User: The target is the ferric uptake regulation protein from Alphaproteobacteria.

Target sequence: MSLKKNNETHANKVYNFLKKKKKPLSAYEILKELASEGISAPTTIYRALNKLVSNGLIHKIESLNAWTVCCGNHDNKVPIFEICKSCGNVTEHLDINIANSIKSLSEKTGFLADNPIFEIHGQCNDCI

Starting minibinder: GRKYEVILYFKDPDYGDIVVRVDFTSKNKFTYKLLIKFAYRAIKRMEPVLLRRRRRRRRRRRQ

Structure prediction before any mutation:
Amino acid sequence: MSLKKNNETHANKVYNFLKKKKKPLSAYEILKELASEGISAPTTIYRALNKLVSNGLIHKIESLNAWTVCCGNHDNKVPIFEICKSCGNVTEHLDINIANSIKSLSEKTGFLADNPIFEIHGQCNDCI
Amino acid sequence: GRKYEVILYFKDPDYGDIVVRVDFTSKNKFTYKLLIKFAYRAIKRMEPVLLRRRRRRRRRRRQ
Repeated sequence: MSLKKNNETHANKVYNFLKKKKKPLSAYEILKELASEGISAPTTIYRALNKLVSNGLIHKIESLNAWTVCCGNHDNKVPIFEICKSCGNVTEHLDINIANSIKSLSEKTGFLADNPIFEIHGQCNDCI
Repeated sequence: GRKYEVILYFKDPDYGDIVVRVDFTSKNKFTYKLLIKFAYRAIKRMEPVLLRRRRRRRRRRRQ
């Protein structure tokens, strides 16, 4: 099936757009921008987003229902997304000390705590 | 004070997606140090909830 080839091409277009914008985007925002490039179906966008997430190239920010590019290697580190309620600016932090705290939580409770992510909403210093 | 919402997401093979939401109020402005402090506090609040759920292991068949 040629659909697998098209998904890889569409995933590259989605990824490049997210890299260019440098902020989280919803599926609707991505679809609106990429419609001129021949990607008009929502299912195509979601398939591309899911592939990019599984490859570790982007993150879904669940509280925003939006996707953003990963800033680095996440091995043994936990992403902490700093999200401004006022301007929507998002900064990704990678922290090893929180990763150790999550590991301790897993050992005490028996939950595996796979792929932990923090999303922290507040007001950034530029909006105060 | 300033309002902050901390959301921790993770997956567990037996319980699926787990979401912890904790609100904090602080006089301090939004800094990396404050982010880490709130992350630790959220983890601490989650621990007793998860300990109560450890019962899932007692439901294995033939065990």

Advisor: Nothing here is measured in a lab; every structure and every effect on binding is a computed prediction.

User: The first step mutates the binder with Ile7→Val, Leu8→Lys and Arg57→Asn. Ile7 pairs backbones with target Glu119, Leu8 rests on target Ile102 and Phe118, and Arg57 has no lasting contact. Is the variant a poorer binder than the start?

Advisor: Yes, it is predicted to be far poorer, with no reliable bound arrangement. A charged lysine against hydrophobic side chains is a plausible cause, though the mutations are not separated. The start remains the reference.

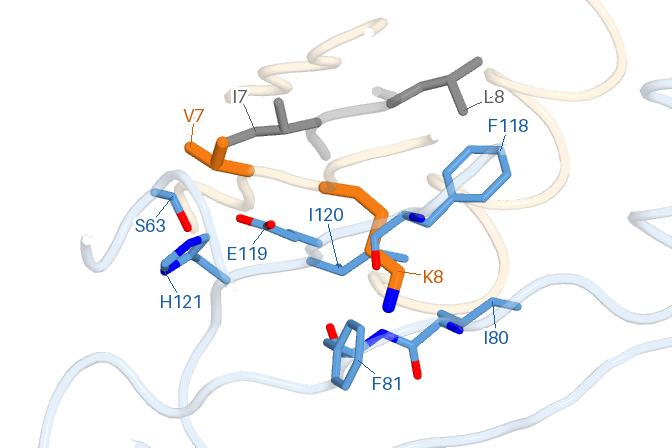
Leu8→Lys and Ile7→Val overlaid on the starting pose near target Phe118 and Glu119, with old side chains gray, new ones orange and target residues blue. Only one of the repeated predictions is pictured each time, with dashes for its possible hydrogen bonds; the description keeps to bonds found in a majority of the models.

User: Next come Lys3→Pro, Asn28→Glu and Tyr32→Arg. Lys3 makes a backbone hydrogen bond to target Lys85, Asn28 has no regular partner, and Tyr32 lies against target His93 and Asp95, hydrogen-bonding to the latter. Is binding worse or better?

Advisor: Better, as modelled, and this becomes the reference. Arg32 forms a salt bridge with target Asp95 and a hydrogen bond to the target's Leu94 backbone. Pro3 only grazes the target, and Glu28 stays free. The charge pairing may help, but the credit belongs to the set.

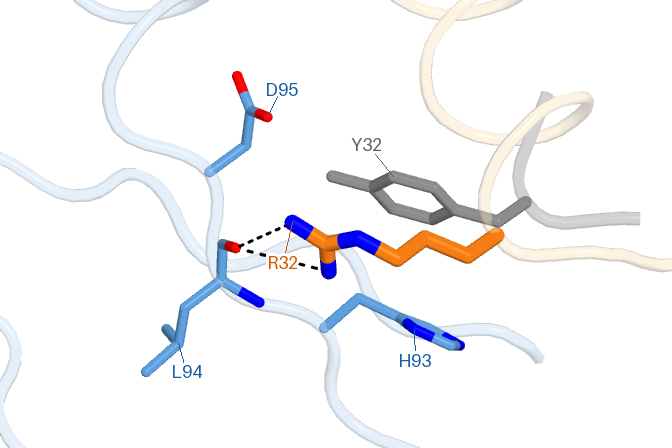
Tyr32→Arg beside target His93, Leu94 and Asp95.

User: Estimate the effect of Phe10→Asp, Lys29→Thr and Ile36→Asn. Phe10 covers target Phe111, Ala113 and Pro116, Lys29 touches target Asn125, and Ile36 touches target Asp95.

Advisor: They likely impair binding severely. Every new side chain finds a hydrogen bond, but Asp10 loses target Phe111, and binder Lys11 stops pairing with target Asp114. The polar gains probably cannot repay the lost hydrophobic cover.

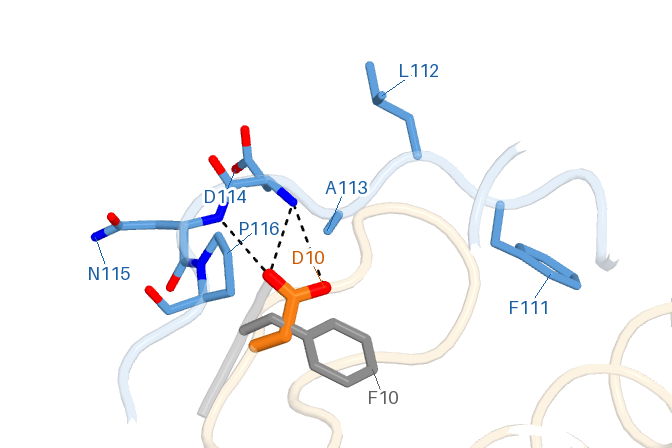
Phe10→Asp near target Phe111, Ala113 and Pro116.

User: Lys11 pairs backbones with target Asp114. Does Lys11→Arg make a poorer binder?

Advisor: No, a predicted equivalent, so the reference stays. Arg11 keeps the pairing, presumably because it depends on the main chain.

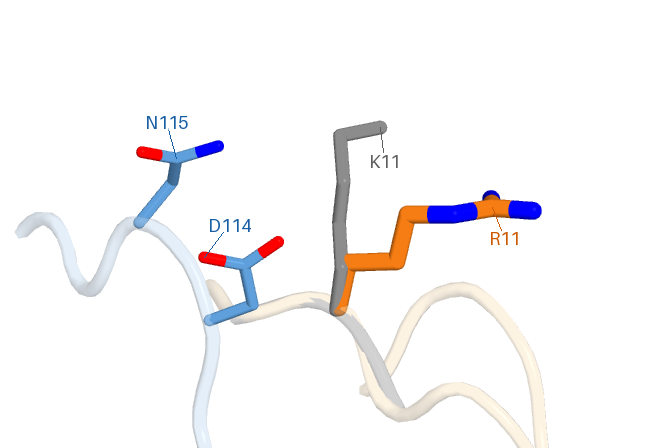
Lys11→Arg beside target Asp114 and Asn115.

User: Ile43, on the binder's helix, sits among target Ile98, Ser101, Ile102, Leu105 and Phe118. Is binding worse or better with Ile43→Phe?

Advisor: Worse, by prediction. Phe43 loses target Ile98 and Phe118, while binder Val6 and Leu8 give up Phe118 and Ile102, respectively. The ring seems too bulky, disturbing its neighbors' packing.

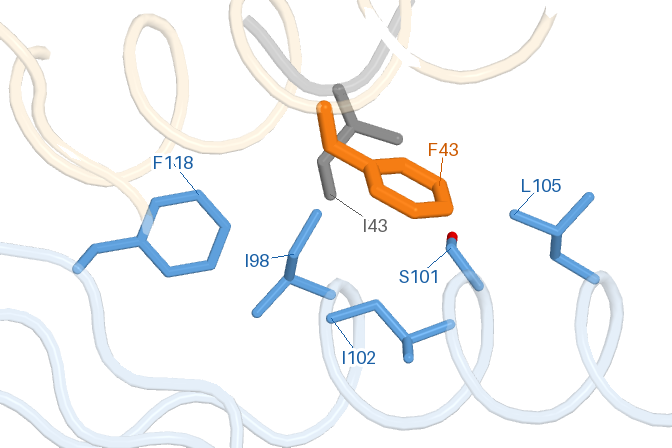
Ile43→Phe among target Ile98, Ile102, Leu105 and Phe118.

User: Estimate the effect of Leu8→Arg, Ala39→Met and Tyr40→Ile. Leu8 touches target Ile102 and Phe118, Ala39 also meets Phe118, and Tyr40 lies along target Asn97, Ile98 and Ser101, with hydrogen bonds to backbone.

Advisor: They likely impair binding greatly, and no dependable pose emerges. Burying arginine's charge or crowding the alanine's space could each be responsible.

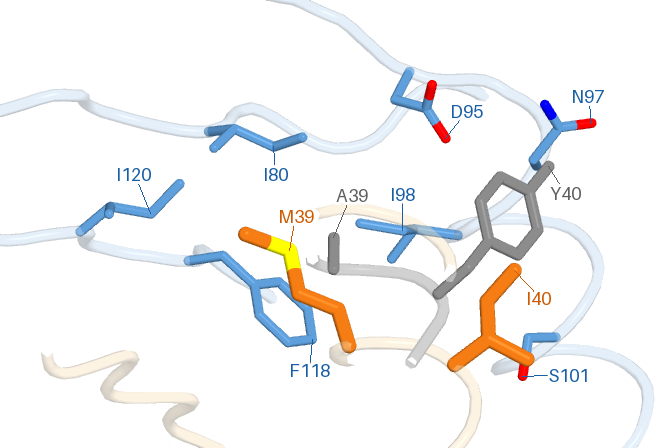
Tyr40→Ile and Ala39→Met overlaid on the reference pose near target Ile98, Ser101 and Phe118.

User: Now Ile7→Val, Pro13→Glu and Tyr40→Asp. Ile7 pairs with target Glu119, Pro13 leans on target Leu112, and Tyr40 lines the target helix around Ile98. Is this a poorer binder?

Advisor: Yes, it is expected to be poorer. Val7 keeps the backbone pairing, but Glu13 leaves target Leu112, and Asp40 has only a hydrogen bond to target Ser101. The lost packing may explain the decline.

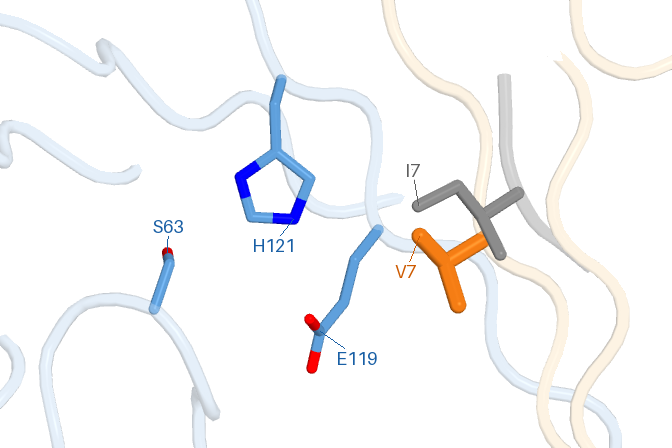
Ile7→Val near target Ser63, Glu119 and His121.

User: Asp17, in the binder's second strand, has no consistent target contact. Is binding worse or better with Asp17→Leu?

Advisor: Better in the prediction, making this the new reference. Leu17 makes no steady contact either, though elsewhere binder Arg32 trades target Asp95 for Glu82. The contacts do not explain the gain; leucine may simply suit a strand better than aspartate does.

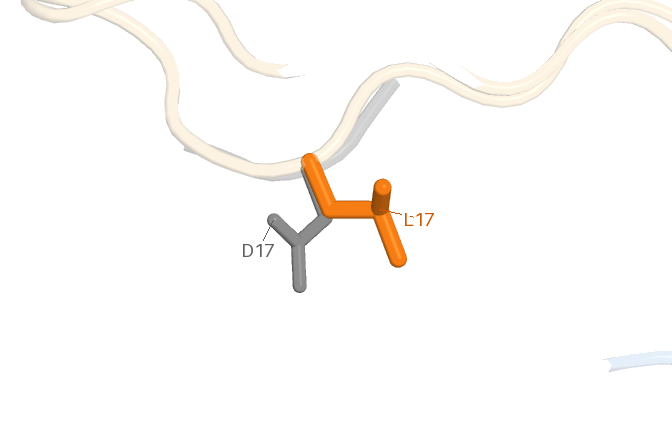
Asp17→Leu, with no target residue close enough to be drawn.

User: Estimate the effect of Leu8→Ala, Tyr15→Trp and Ile18→Lys. Leu8 spans target Ile102 and Phe118, while Tyr15 and Ile18 both touch target Phe111.

Advisor: They likely impair binding heavily. Trp15 and Lys18 still reach target Phe111, but Ala8 misses Ile102, and binder Val6 slips off Phe118. A gap in the hydrophobic core could contribute, as could the charge beside Phe111.

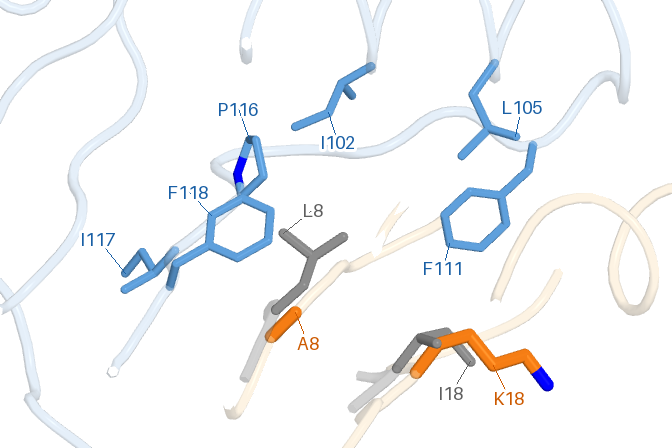
Leu8→Ala and Ile18→Lys near target Ile102, Phe111 and Phe118.

User: Phe30, in a binder loop, lies on target Glu82, Ile83 and the stretch from Gly122 to Cys124. Does Phe30→Met make a poorer binder?

Advisor: No, the two are computed to be comparable, and Phe30 stays. Methionine covers the same residues, suggesting that a sizeable nonpolar side chain is enough.

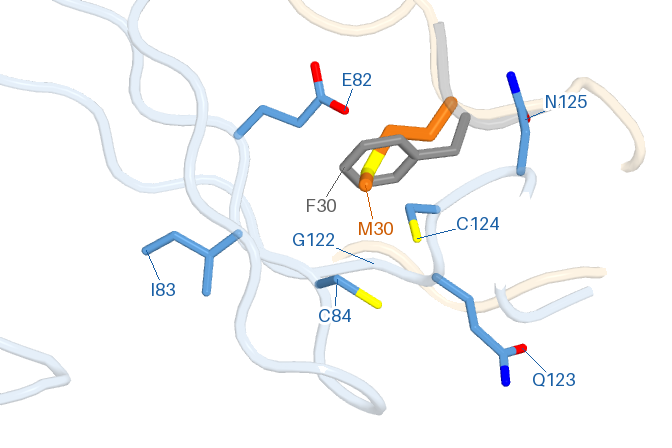
Phe30→Met near target Glu82, Ile83 and Gly122 to Cys124.

User: Asp12 touches target Phe111 and hydrogen-bonds to the backbone of target Leu112. Is binding worse or better with Asp12→Asn?

Advisor: Worse, as modelled. Asn12 keeps both contacts, although binder Leu8 loses target Ile102. The local contacts offer no clear explanation; perhaps the charged carboxylate makes the stronger hydrogen bond.

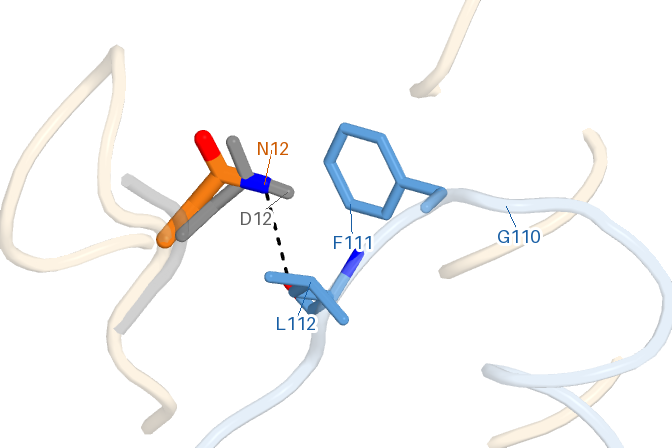
Asp12→Asn beside target Gly110, Phe111 and Leu112.

User: Estimate the effect of Glu5→Ser, Tyr40→Phe and Ile43→Trp. Glu5 pairs backbones with target His121, Tyr40 hydrogen-bonds to target Ile98 and touches Ser101, and Ile43 nestles between the target's helix and its Phe118.

Advisor: They likely impair binding sharply. Ser5 keeps its pairing, but Phe40 lacks the hydrogen-bonding hydroxyl. Trp43 bonds to target Ser101 yet loses Ile98 and Phe118, and binder Val6 and Leu8 lose packing too. The resemblance to Ile43→Phe suggests crowding is part of the cause.

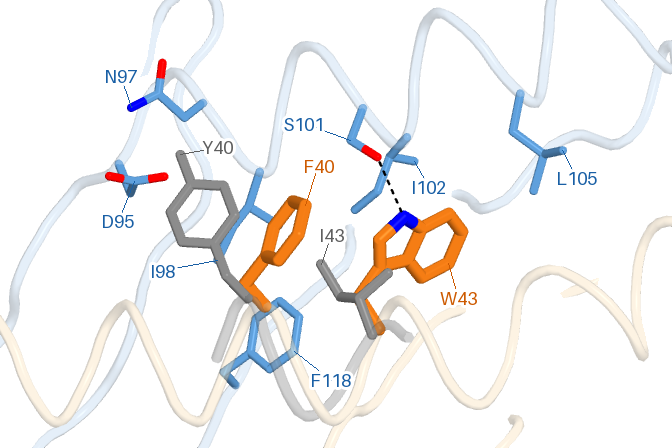
Ile43→Trp and Tyr40→Phe near target Ile98, Ser101 and Phe118.

User: From that same position against the target's helix and Phe118, does Ile43→Val make a poorer binder?

Advisor: No, a predicted equivalent, so Ile43 remains. Val43 lets go of target Ile98 and Ile102 but keeps Ser101, Leu105 and Phe118. The site apparently accepts a slightly smaller side chain more readily than a ring.

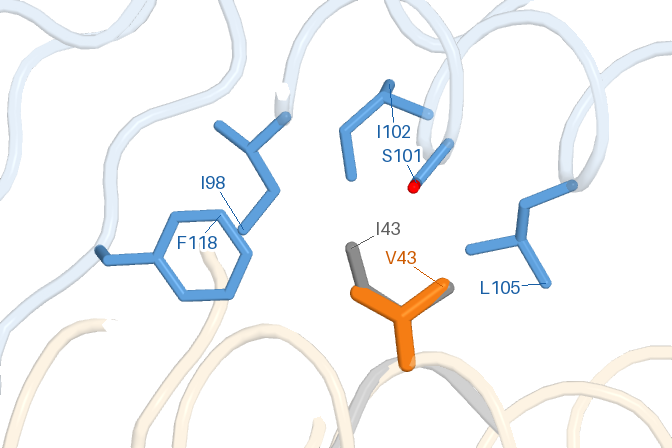
Ile43→Val among target Ser101, Leu105 and Phe118.

User: Arg2 hydrogen-bonds to target Asn125 and rests on target Ile128. Is binding worse or better with Arg2→Lys?

Advisor: Neither; predicted binding is about the same, and the reference holds. Lys2 keeps target Ile128 without the hydrogen bond, which therefore seems dispensable.

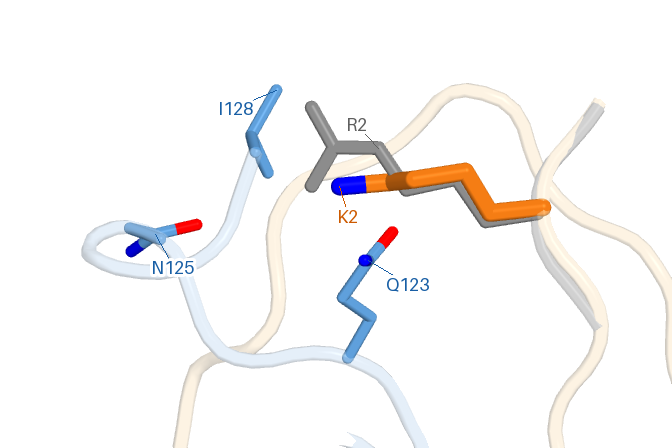
Arg2→Lys near target Asn125 and Ile128.

User: Estimate the effect of Ile18→Leu, Ala39→Glu and Leu50→Glu. Ile18 touches target Phe111, Ala39 faces target Phe118, and Leu50 meets target Leu105, Thr109 and Phe111.

Advisor: They likely impair binding drastically, leaving no trustworthy model of the complex. Both glutamates would face largely hydrophobic surfaces, where shedding water is costly, though their separate effects are unknown.

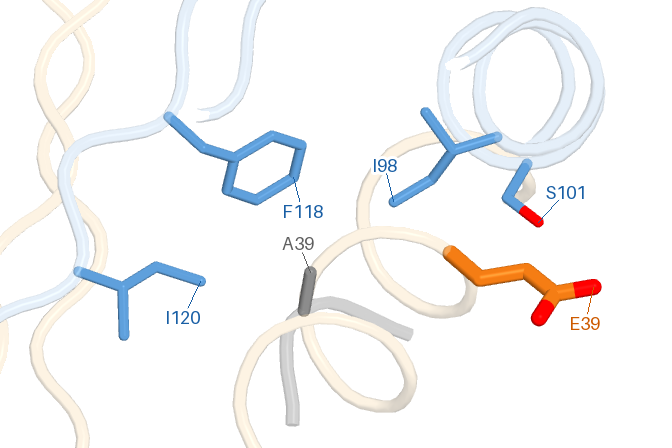
Ala39→Glu overlaid on the reference pose near target Ile98, Phe118 and Ile120.

User: Arg53 lies against target Phe111. Does Arg53→Tyr make a poorer binder?

Advisor: No, it is expected to bind similarly, and Arg53 stays. Tyrosine also rests on target Phe111, so the positive charge appears unnecessary.

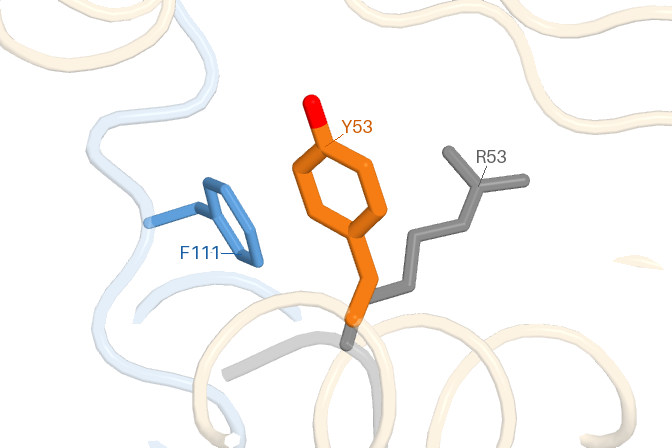
Arg53→Tyr beside target Phe111.

User: Leu8 bridges target Ile102 and Phe118. Is binding worse or better with Leu8→His?

Advisor: Much worse, by prediction. His8 keeps target Phe118 but loses Ile102, and binder Phe10 comes off target Pro116. A polar ring probably fits this greasy site badly. This lone mutation also makes position 8 a stronger suspect in the earlier lysine, arginine and alanine variants.

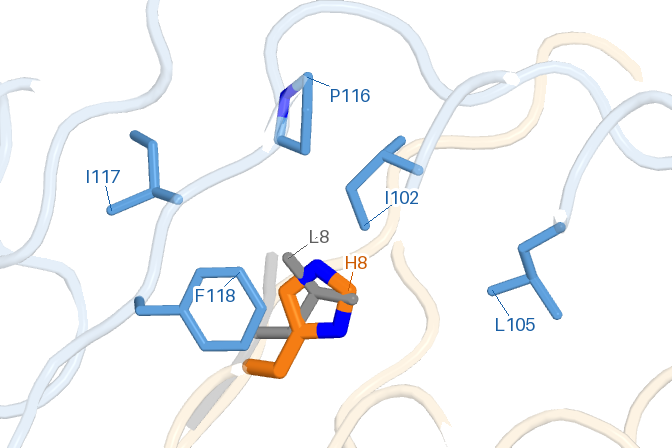
Leu8→His near target Ile102, Pro116 and Phe118.

User: Which design comes out best?

Advisor: The reference carrying Lys3→Pro, Asp17→Leu, Asn28→Glu and Tyr32→Arg, which is predicted to bind far better than the start.

Final sequence: GRPYEVILYFKDPDYGLIVVRVDFTSKEKFTRKLLIKFAYRAIKRMEPVLLRRRRRRRRRRRQ

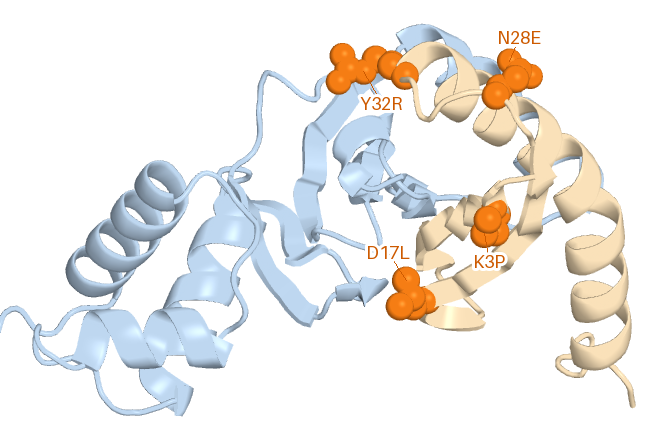
The final complex, with the target pale blue, the binder pale orange and the side chains that differ from the start as orange spheres.

User: What does this target want from a binder?

Advisor: The predictions favor a binder strand that pairs backbones with the target between Asp114 and His121, and a helix that helps cover target Ile98, Ile102, Leu105 and Phe118. At the binder's core, they favor leucine at 8 and a compact branched side chain, isoleucine or valine, at 43. Aspartate is preferred to asparagine at 12.

Evidence from combined mutations is less certain, but supports keeping the binder's small Ala39, its Tyr40 against the target helix, and nonpolar Phe10, Ile18 and Leu50 around target Phe111. The best design also has Arg32 pairing with target Glu82, and Leu17 helping without direct contact. Binder positions 2, 11, 30 and 53 tolerate the replacements tried.

The predictions argue against charged or polar groups on the hydrophobic patches, bulky rings at binder position 43, and trading close packing for extra hydrogen bonds.